Mutating a nanobody against a MuT/NUDIX protein

The target is a MuT/NUDIX protein: MLKIRKRRRSTAIIETPRGILVVAGRRGLYVLPGGGTNKGESITQAIVRELKEETGLIVTGARFLFEHAGHVQRAYSGIYFKDYHTVYLIKASGIARPLNEVKYINYYSPDSEIKLSRTTKEIIDRFYEFKRTII

The starting nanobody, numbered sequentially along its chain, is: QVQLVESGGGLVQPGGSLRLSCAASGFTVSNYWMSWVRQAPGEGFEWVSSIFGGVEINDGDSAKGRFTTSRDDAKNTLYLQMSNLQPEDTGVYYCATGWGYGDLSSIESWGQGTQVTVSS

The predicted pose of the binder on its target:
Amino acid sequence: MLKIRKRRRSTAIIETPRGILVVAGRRGLYVLPGGGTNKGESITQAIVRELKEETGLIVTGARFLFEHAGHVQRAYSGIYFKDYHTVYLIKASGIARPLNEVKYINYYSPDSEIKLSRTTKEIIDRFYEFKRTII
Amino acid sequence: QVQLVESGGGLVQPGGSLRLSCAASGFTVSNYWMSWVRQAPGEGFEWVSSIFGGVEINDGDSAKGRFTTSRDDAKNTLYLQMSNLQPEDTGVYYCATGWGYGDLSSIESWGQGTQVTVSS
Repeated sequence: MLKIRKRRRSTAIIETPRGILVVAGRRGLYVLPGGGTNKGESITQAIVRELKEETGLIVTGARFLFEHAGHVQRAYSGIYFKDYHTVYLIKASGIARPLNEVKYINYYSPDSEIKLSRTTKEIIDRFYEFKRTII
Repeated sequence: QVQLVESGGGLVQPGGSLRLSCAASGFTVSNYWMSWVRQAPGEGFEWVSSIFGGVEINDGDSAKGRFTTSRDDAKNTLYLQMSNLQPEDTGVYYCATGWGYGDLSSIESWGQGTQVTVSS
């Protein structure tokens, strides 16, 4: 019997003059900062915590953008999962640096050579489309 | 449609306390960046506080540790507890939803405001 585990993710778009902040673990595949909720934690509490833990950044503004469903993926254990992202546009203070599980930090722009996860690329593309509609 | 309705203002003597309420409808306050902003007679807007993800952000100069922002998620309501009020705290207090502290252009919705008057 095939079961798909659903995972709630908080996900941040942080625009800077250098581009959109992205982070990577040891494997060098870049994703937007964020992560899952802890027990008893709201999605907004999660993004505040994850940004501080991953980059040291302190949230000073936040705007909900959209919900984004990731793709079905298979874990090494054989369990299938699908991530559901609540995406926020974030203002932050401080200087981002790689902390804890994050090993690399980079800044994405459309002409970058940065290797993004499929879902991160989709979210960033939706963000750029969102911006053109608003502006 | 988003609606924000402030209440709890009034006349109070210096040193007194007030609790302002902001009842919200059309969205869930715990999922959004929420602010209290005030305007004294003849002056511009001044940020009082913001709250997001359980974290409160205050302007220490304005509030000087006298004001506390909280929310009741079951009632979808934002609160501003004000203590040791002084005449310079007089003004109209607005509940707002937006996404940037101190940035008027980031405000997407305002309430009607509630008058706070601190006078002997």

All structures and binding outcomes here come from computation, not from experiment.

1. The nanobody mutations p.Gly53Asp and p.Ile57Leu are together predicted to be strongly deleterious, so the starting design remains the current lead. In CDR2, Gly53 grazes the target helix at Thr44, Gln45 and Val48, while Ile57 just reaches target Val59 and Thr60. The mutant cannot be placed reliably on the target. There may be too little room beside the helix for aspartate, though the two mutations cannot be judged separately.

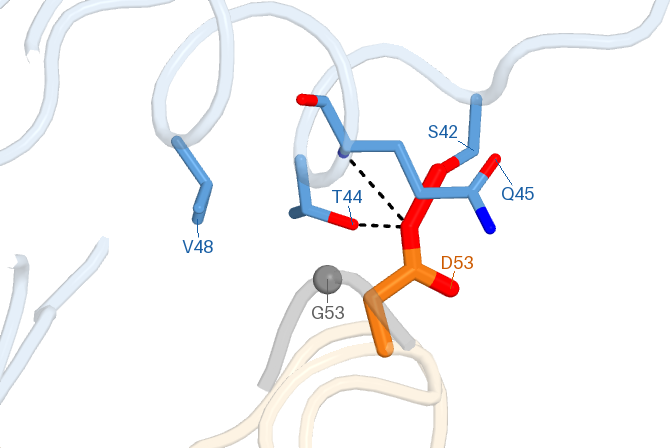
The p.Gly53Asp site, with the old residue in gray, the new in orange, and target Ser42, Thr44, Gln45 and Val48 in blue. Dashes in these pictures mark polar contacts in a single prediction; the text counts only contacts that most of the models share.

2. Combining p.Asn31Met with p.Trp99Tyr is predicted to be beneficial, and both are carried forward. In CDR1, Met31 keeps the backbone hydrogen bond to target Tyr88 and adds packing against target Phe64. In CDR3, the smaller Tyr99 gives up target Leu89 but still lies against Ala62, Arg63 and Lys91, preserving the main-chain bond to Ala62. Nanobody Tyr101 gains a main-chain bond to target Thr60, suggesting a better fit along this strand.

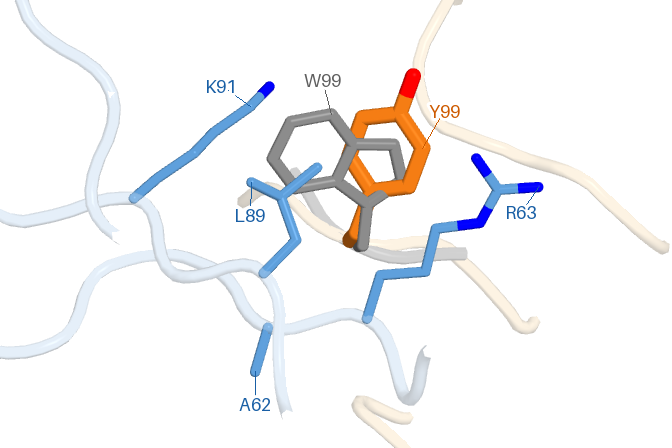
The p.Trp99Tyr mutation beside target Ala62, Arg63, Leu89 and Lys91.

3. The CDR1 pair p.Tyr32Val and p.Trp33Gln is predicted to be deleterious and is dropped. Val32 loses the tyrosine's contact with target Phe64. Gln33 hydrogen-bonds to the backbone of target Ala62, but this seems a poor exchange for a ring covering Thr60, Gly61 and Ala62. Despite some new packing elsewhere, the nanobody also loses the Tyr101 main-chain bond and the salt bridge from Asp103 to target Lys91.

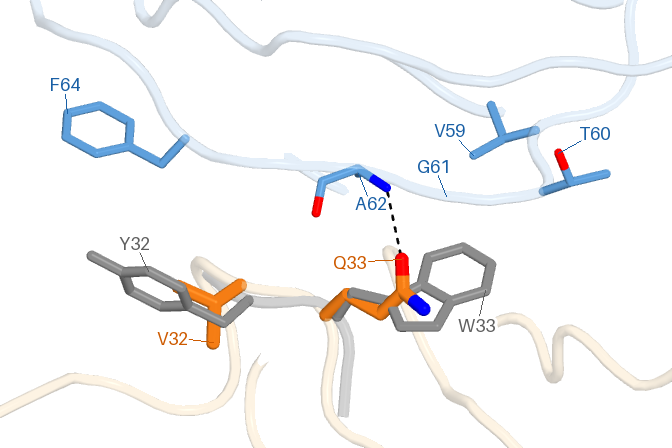
The p.Trp33Gln and p.Tyr32Val mutations near target Thr60, Gly61, Ala62 and Phe64.

4. Next come p.Trp33Phe and p.Glu108Asp, predicted to be beneficial; this mutant becomes the current lead. Phe33 covers target Thr60, Gly61 and Ala62 as tryptophan does, and Asp108 in CDR3 preserves the salt bridge to target Arg63. Nanobody Tyr99 now also reaches target Gly61, Leu89 and Ile90, while CDR1 releases target Phe64. The smaller side chains may let CDR3 settle closer.

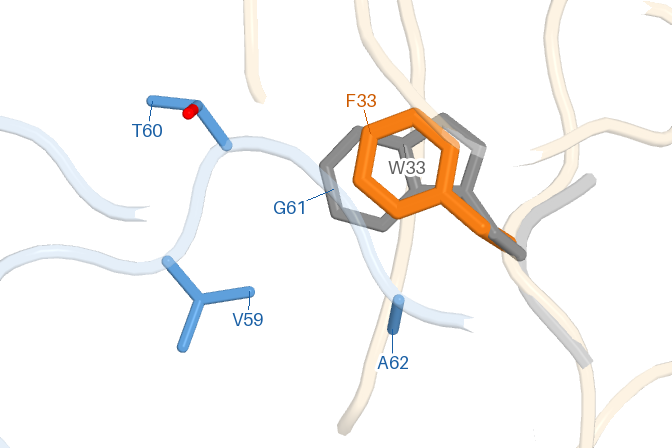
The p.Trp33Phe mutation over target Val59, Thr60, Gly61 and Ala62.

5. With p.Tyr99Lys and p.Gly100Asn, the predicted effect is strongly deleterious, and the current lead stands. Tyr99 spreads across two target strands, while Gly100 sits at the edge of target Thr60 and Gly61. No dependable complex emerges for the mutant. Lysine removes the ring and would bring a positive charge near target Arg63 and Lys91, a plausible source of repulsion.

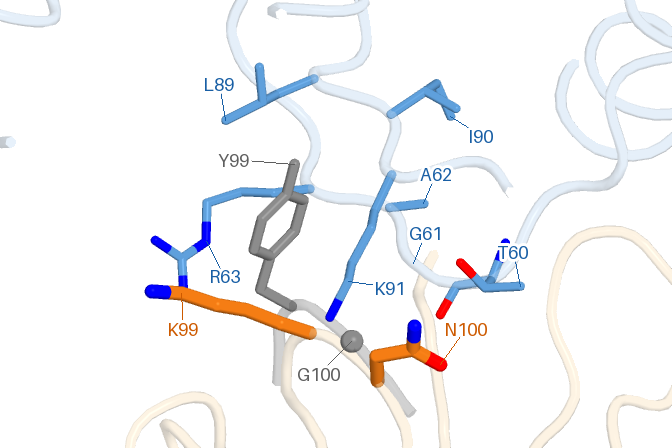
The p.Tyr99Lys and p.Gly100Asn mutant laid onto the earlier pose, near target Thr60, Ala62, Arg63 and Lys91.

6. The set p.Ser30Glu, p.Tyr32His, p.Tyr99Phe and p.Gly100Ile is predicted to be beneficial, and all four enter the current lead. Glu30 in CDR1 keeps the backbone bond to target Thr44 and adds side-chain hydrogen bonds to Ser42 and Thr44, whose hydroxyls suit a carboxylate. Phe99 retains the tyrosine's contacts except target Ile90, and Ile100 adds packing against target Lys91, whose long side chain is largely nonpolar. His32, like Tyr32, makes no lasting contact. Nanobody Phe52 loses target Ile47, and nanobody Ser106 loses a backbone bond to target Arg63. No single mutation can be given the credit.

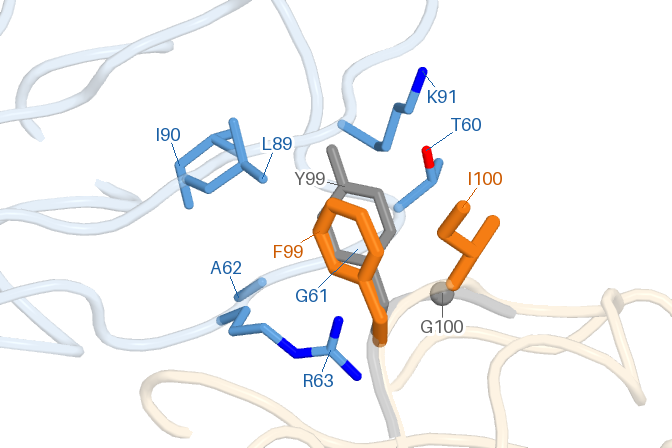
The p.Tyr99Phe and p.Gly100Ile mutations against target Gly61, Ala62, Arg63, Leu89 and Lys91.

7. Introducing p.Phe33Asp and p.Phe52His is predicted to be highly deleterious, and neither is kept. Phe33 covers the target strand around Gly61, and Phe52 in CDR2 nestles among target Thr44, Val48, Val59, Ala62 and Tyr88. The mutant has no trustworthy pose, probably because polar replacements are costly to bury on this largely nonpolar surface.

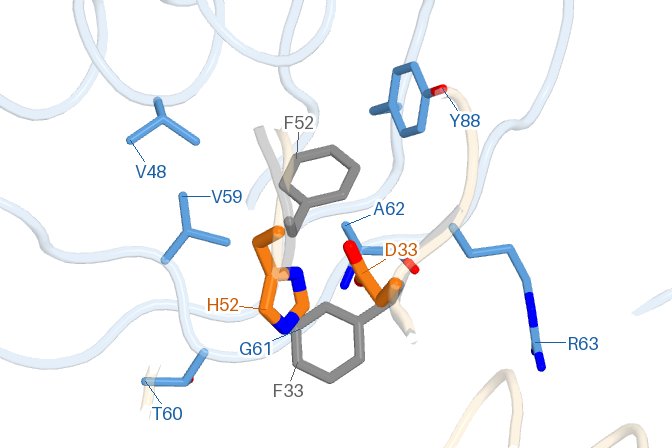
The p.Phe52His and p.Phe33Asp mutant laid onto the earlier pose, near target Val48, Val59, Gly61, Ala62 and Tyr88.

8. In CDR3, p.Gly98Arg with p.Phe99Ser is predicted to be strongly deleterious and is set aside. Gly98 only brushes target Ala62, whereas Phe99 packs broadly beside it. The mutant's binding geometry is uncertain, but serine cannot supply a ring's surface, and arginine may crowd the loop.

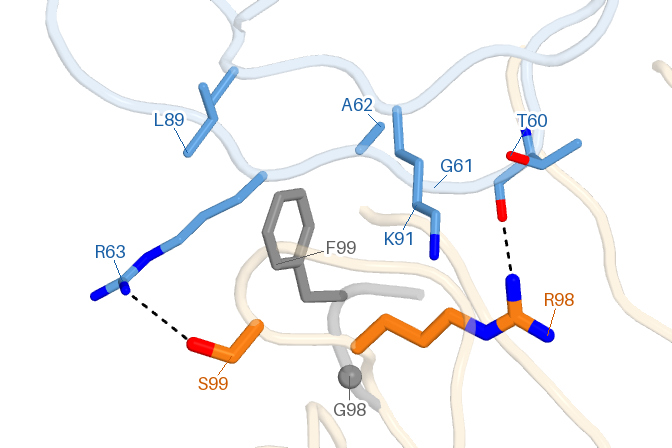
The p.Phe99Ser and p.Gly98Arg mutations near target Ala62, Arg63, Leu89 and Lys91.

9. Together, p.Phe33Tyr, p.Gly53Phe, p.Gly54Tyr and p.Tyr101Trp are predicted to be severely deleterious, leaving the current lead unchanged. Every replacement adds bulk: positions 33 and 101 meet the target strand at Thr60, and both glycines lie near target Gln45. With no credible pose to inspect, crowding is only a reasonable guess.

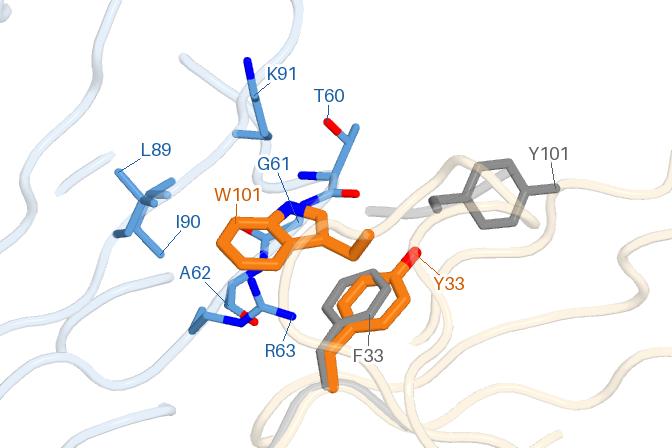
The p.Tyr101Trp and p.Phe33Tyr mutations laid onto the earlier pose, beside target Thr60, Gly61, Ala62 and Lys91.

10. For p.Glu30Ser, p.Phe33Trp, p.Ile57Phe and p.Phe99Trp, the prediction is strongly deleterious, and none is retained. Ser30 lacks the side-chain bonds to target Ser42 and Thr44, Trp99 loses target Lys91, and nanobody Val55 leaves target Val48. Trp33 keeps the existing strand contacts and Phe57 adds packing on target Val59, apparently without making up the difference.

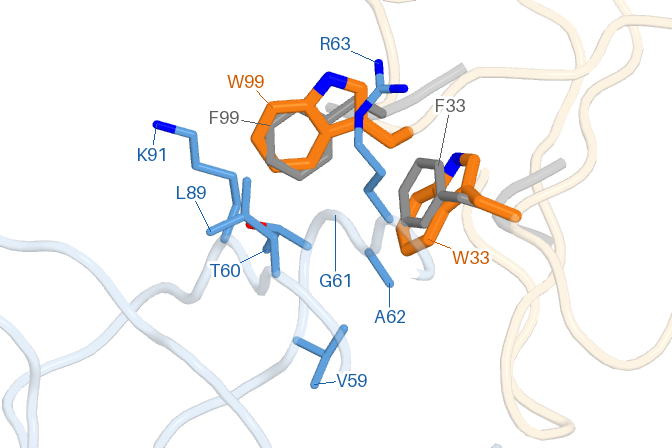
The p.Phe99Trp and p.Phe33Trp mutations along target Val59 to Arg63, with Leu89 and Lys91.

11. The combination p.Glu30Ser, p.Met31Asp, p.Gly54Asn and p.Phe99Trp is predicted to be highly deleterious and is discarded. Asp31 keeps the backbone bond to target Tyr88, Trp99 keeps the phenylalanine's partners, and Asn54 gains packing against target Gln45. The visible loss is Glu30's side-chain hydrogen bonding, which may not explain so large a setback.

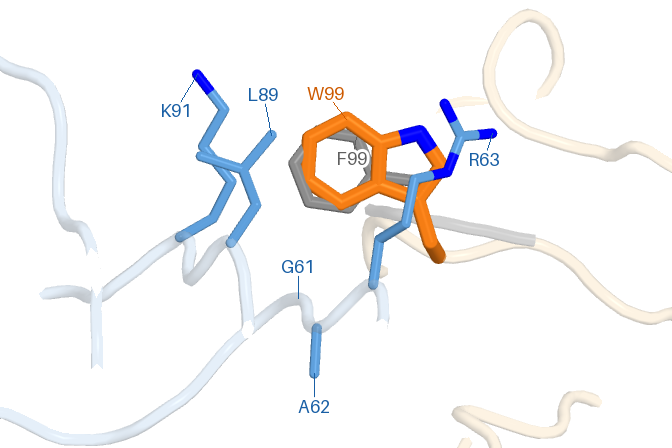
The p.Phe99Trp mutation among target Gly61, Ala62, Arg63, Leu89 and Lys91.

12. Pairing p.Phe99Trp with p.Tyr101Pro is predicted to be strongly deleterious, so the current lead holds. Trp99 loses target Lys91, and Pro101 only skims target Thr60 and Gly61, without the main-chain bond to Thr60. Proline has no amide hydrogen and restricts backbone shape, either of which could break that bond.

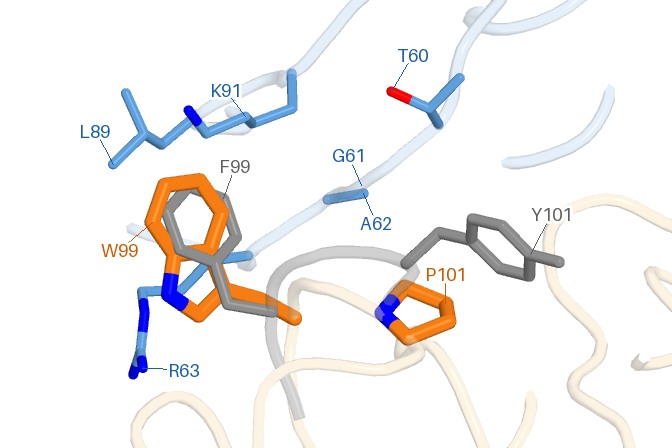
The p.Phe99Trp and p.Tyr101Pro mutations beside target Thr60, Gly61, Ala62 and Lys91.

13. The mutations p.Phe52Tyr, p.Gly54Thr, p.Gly98Met and p.Tyr101Ile are predicted to be deleterious as a group and are not adopted. Tyr52 lies against the target helix but loses Val59, Ala62 and Tyr88, perhaps because its hydroxyl is hard to bury there. Thr54 hydrogen-bonds to target Gln45, Met98 remains marginal, and Ile101 packs against target Thr60 while keeping the main-chain bond. Nanobody Glu30 trades its side-chain bonds to target Ser42 and Thr44 for contacts including a salt bridge to Arg8, suggesting a shifted pose.

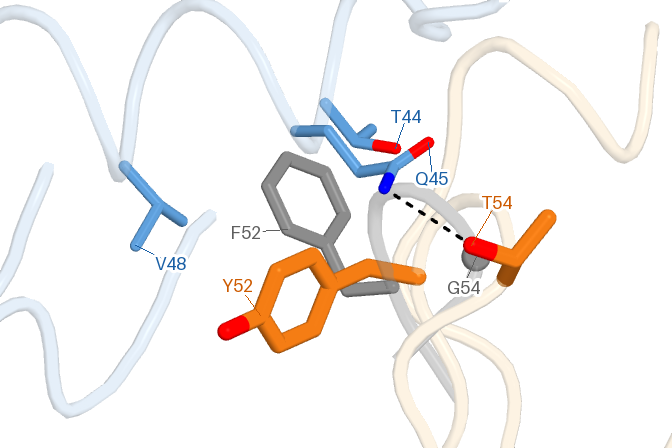
The p.Phe52Tyr and p.Gly54Thr mutations near target Thr44, Gln45 and Val48, with the old binder laid onto the new pose.

14. Making p.Phe33Leu and p.Tyr101Trp is predicted to be deleterious, and both are dropped. Leu33 contacts target Gly61 but loses Thr60 and Ala62, while Trp101 preserves the main-chain bond to target Thr60. Glycine leaves a strand's backbone exposed, and a flat ring probably covers that surface better than branched leucine.

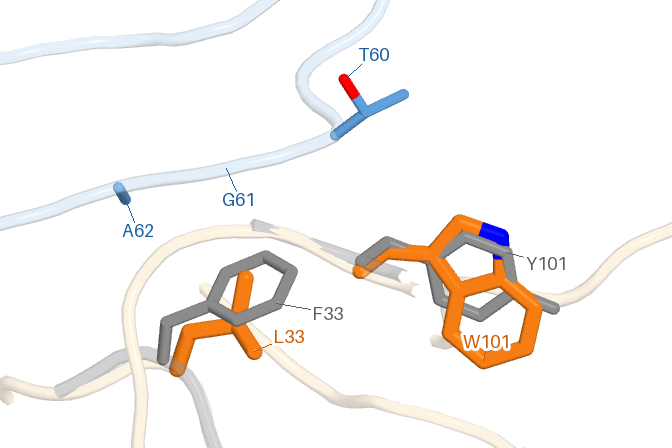
The p.Phe33Leu and p.Tyr101Trp mutations over target Thr60, Gly61 and Ala62.

15. Restoring two starting residues through p.Phe33Trp and p.Phe99Trp is predicted to be strongly deleterious, so the phenylalanines stay. Trp33 extends to target Val59, while nanobody Phe52 loses that residue and picks up target Ile47. Trp99 no longer reaches target Lys91. The larger rings may disturb neighboring packing, though these modest contact changes do not fully explain the size of the effect.

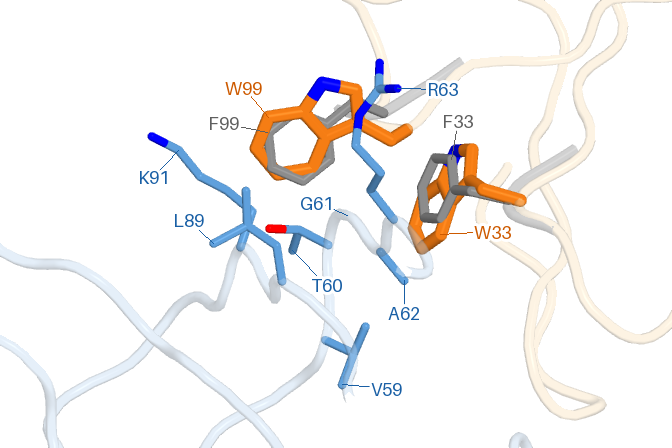
The p.Phe99Trp and p.Phe33Trp mutations with target Val59, Gly61, Ala62, Arg63 and Lys91.

16. In CDR1, p.Glu30Pro plus p.Phe33Leu is predicted to be severely deleterious and is left behind. Pro30 keeps the backbone bond to target Thr44 but cannot make glutamate's side-chain bonds, and Leu33 again covers only target Gly61. The setback exceeds that of mutant 14, which shares Leu33, consistent with a useful role for Glu30 or a penalty for proline.

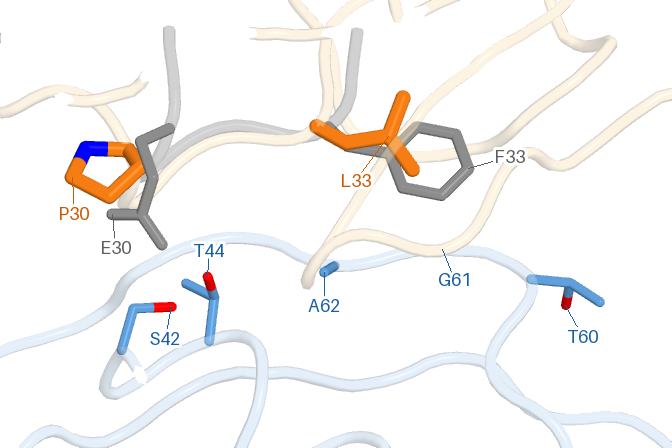
The p.Phe33Leu and p.Glu30Pro mutations near target Ser42, Thr44 and Thr60 to Ala62.

17. With p.Phe52Leu and p.Ile100Tyr, the change is predicted to be highly deleterious, and the current lead is kept. The mutant finds no convincing placement. Leucine may underfill the space that Phe52 occupies between the target helix and strands, or tyrosine may fit poorly where Ile100 meets target Lys91.

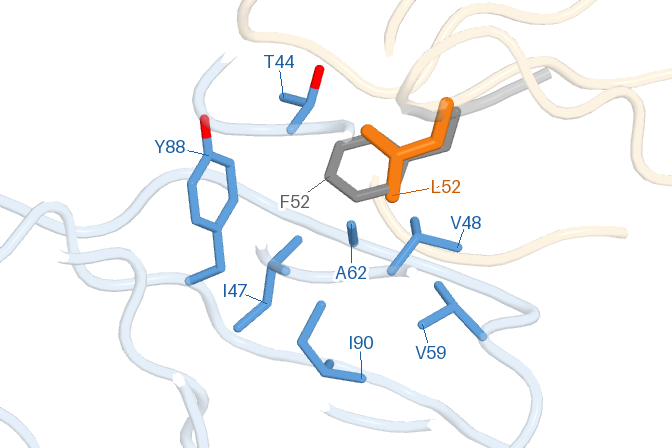
The p.Phe52Leu mutation among target Thr44, Val48, Val59, Ala62 and Tyr88.

18. The CDR2 mutations p.Gly53Ala and p.Glu56Leu are predicted to be strongly deleterious and are not carried forward. Ala53 now packs against target Thr44 and Gln45, while position 56 has no stable contact in either form. However, nanobody Val55 loses target Val48, and nanobody Tyr101 loses its main-chain bond to target Thr60. Even a methyl group may nudge the binder out of position, although removing Glu56's charge could also matter.

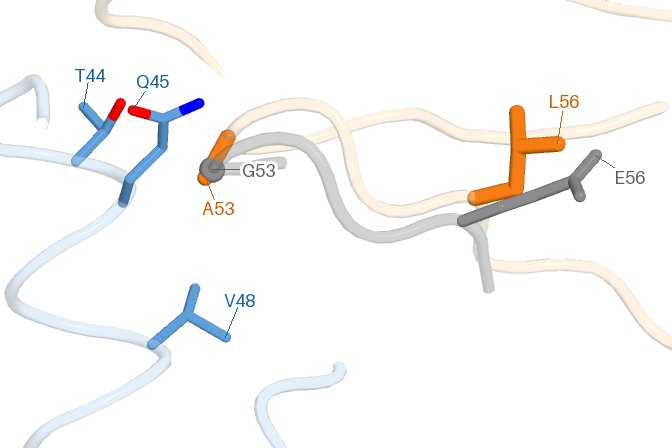
The p.Gly53Ala and p.Glu56Leu mutations with target Thr44, Gln45 and Val48.

The best design overall is mutant 6, with a confidently modelled interface and predicted binding far better than at the start. It carries p.Ser30Glu, p.Asn31Met, p.Tyr32His, p.Trp33Phe, p.Trp99Phe, p.Gly100Ile and p.Glu108Asp.

Its sequence is: QVQLVESGGGLVQPGGSLRLSCAASGFTVEMHFMSWVRQAPGEGFEWVSSIFGGVEINDGDSAKGRFTTSRDDAKNTLYLQMSNLQPEDTGVYYCATGFIYGDLSSIDSWGQGTQVTVSS

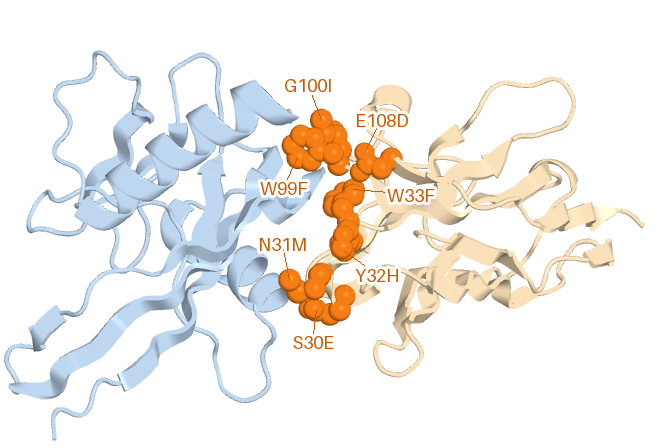
The whole final complex, with the target in pale blue, the nanobody in pale orange and side chains that differ from the start as orange spheres.

Against this target, the predictions favor a binder built around three phenylalanines. Phe33 covers the target strand from Thr60 to Ala62, Phe52 sits between the target helix and Val59, Ala62 and Tyr88, and Phe99 spans the target strands bearing Arg63, Leu89 and Lys91. Main-chain bonds from binder positions 99 and 101 to target Ala62 and Thr60 hold CDR3 alongside, while the backbone at binder positions 30 and 31 bonds to target Thr44 and Tyr88.

Around this core, the favored design has hydrogen-bonding Glu30 by target Ser42 and Thr44, acidic Asp108 opposite target Arg63, and nonpolar Val55 and Ile100 against target Val48 and Lys91, respectively. The predictions disfavor charged or nonaromatic replacements for the three rings, tryptophan at both 33 and 99, proline at 101, and added side chains at binder Gly53 and Gly54. Because every mutant combines mutations, each preference for a single position remains an inference.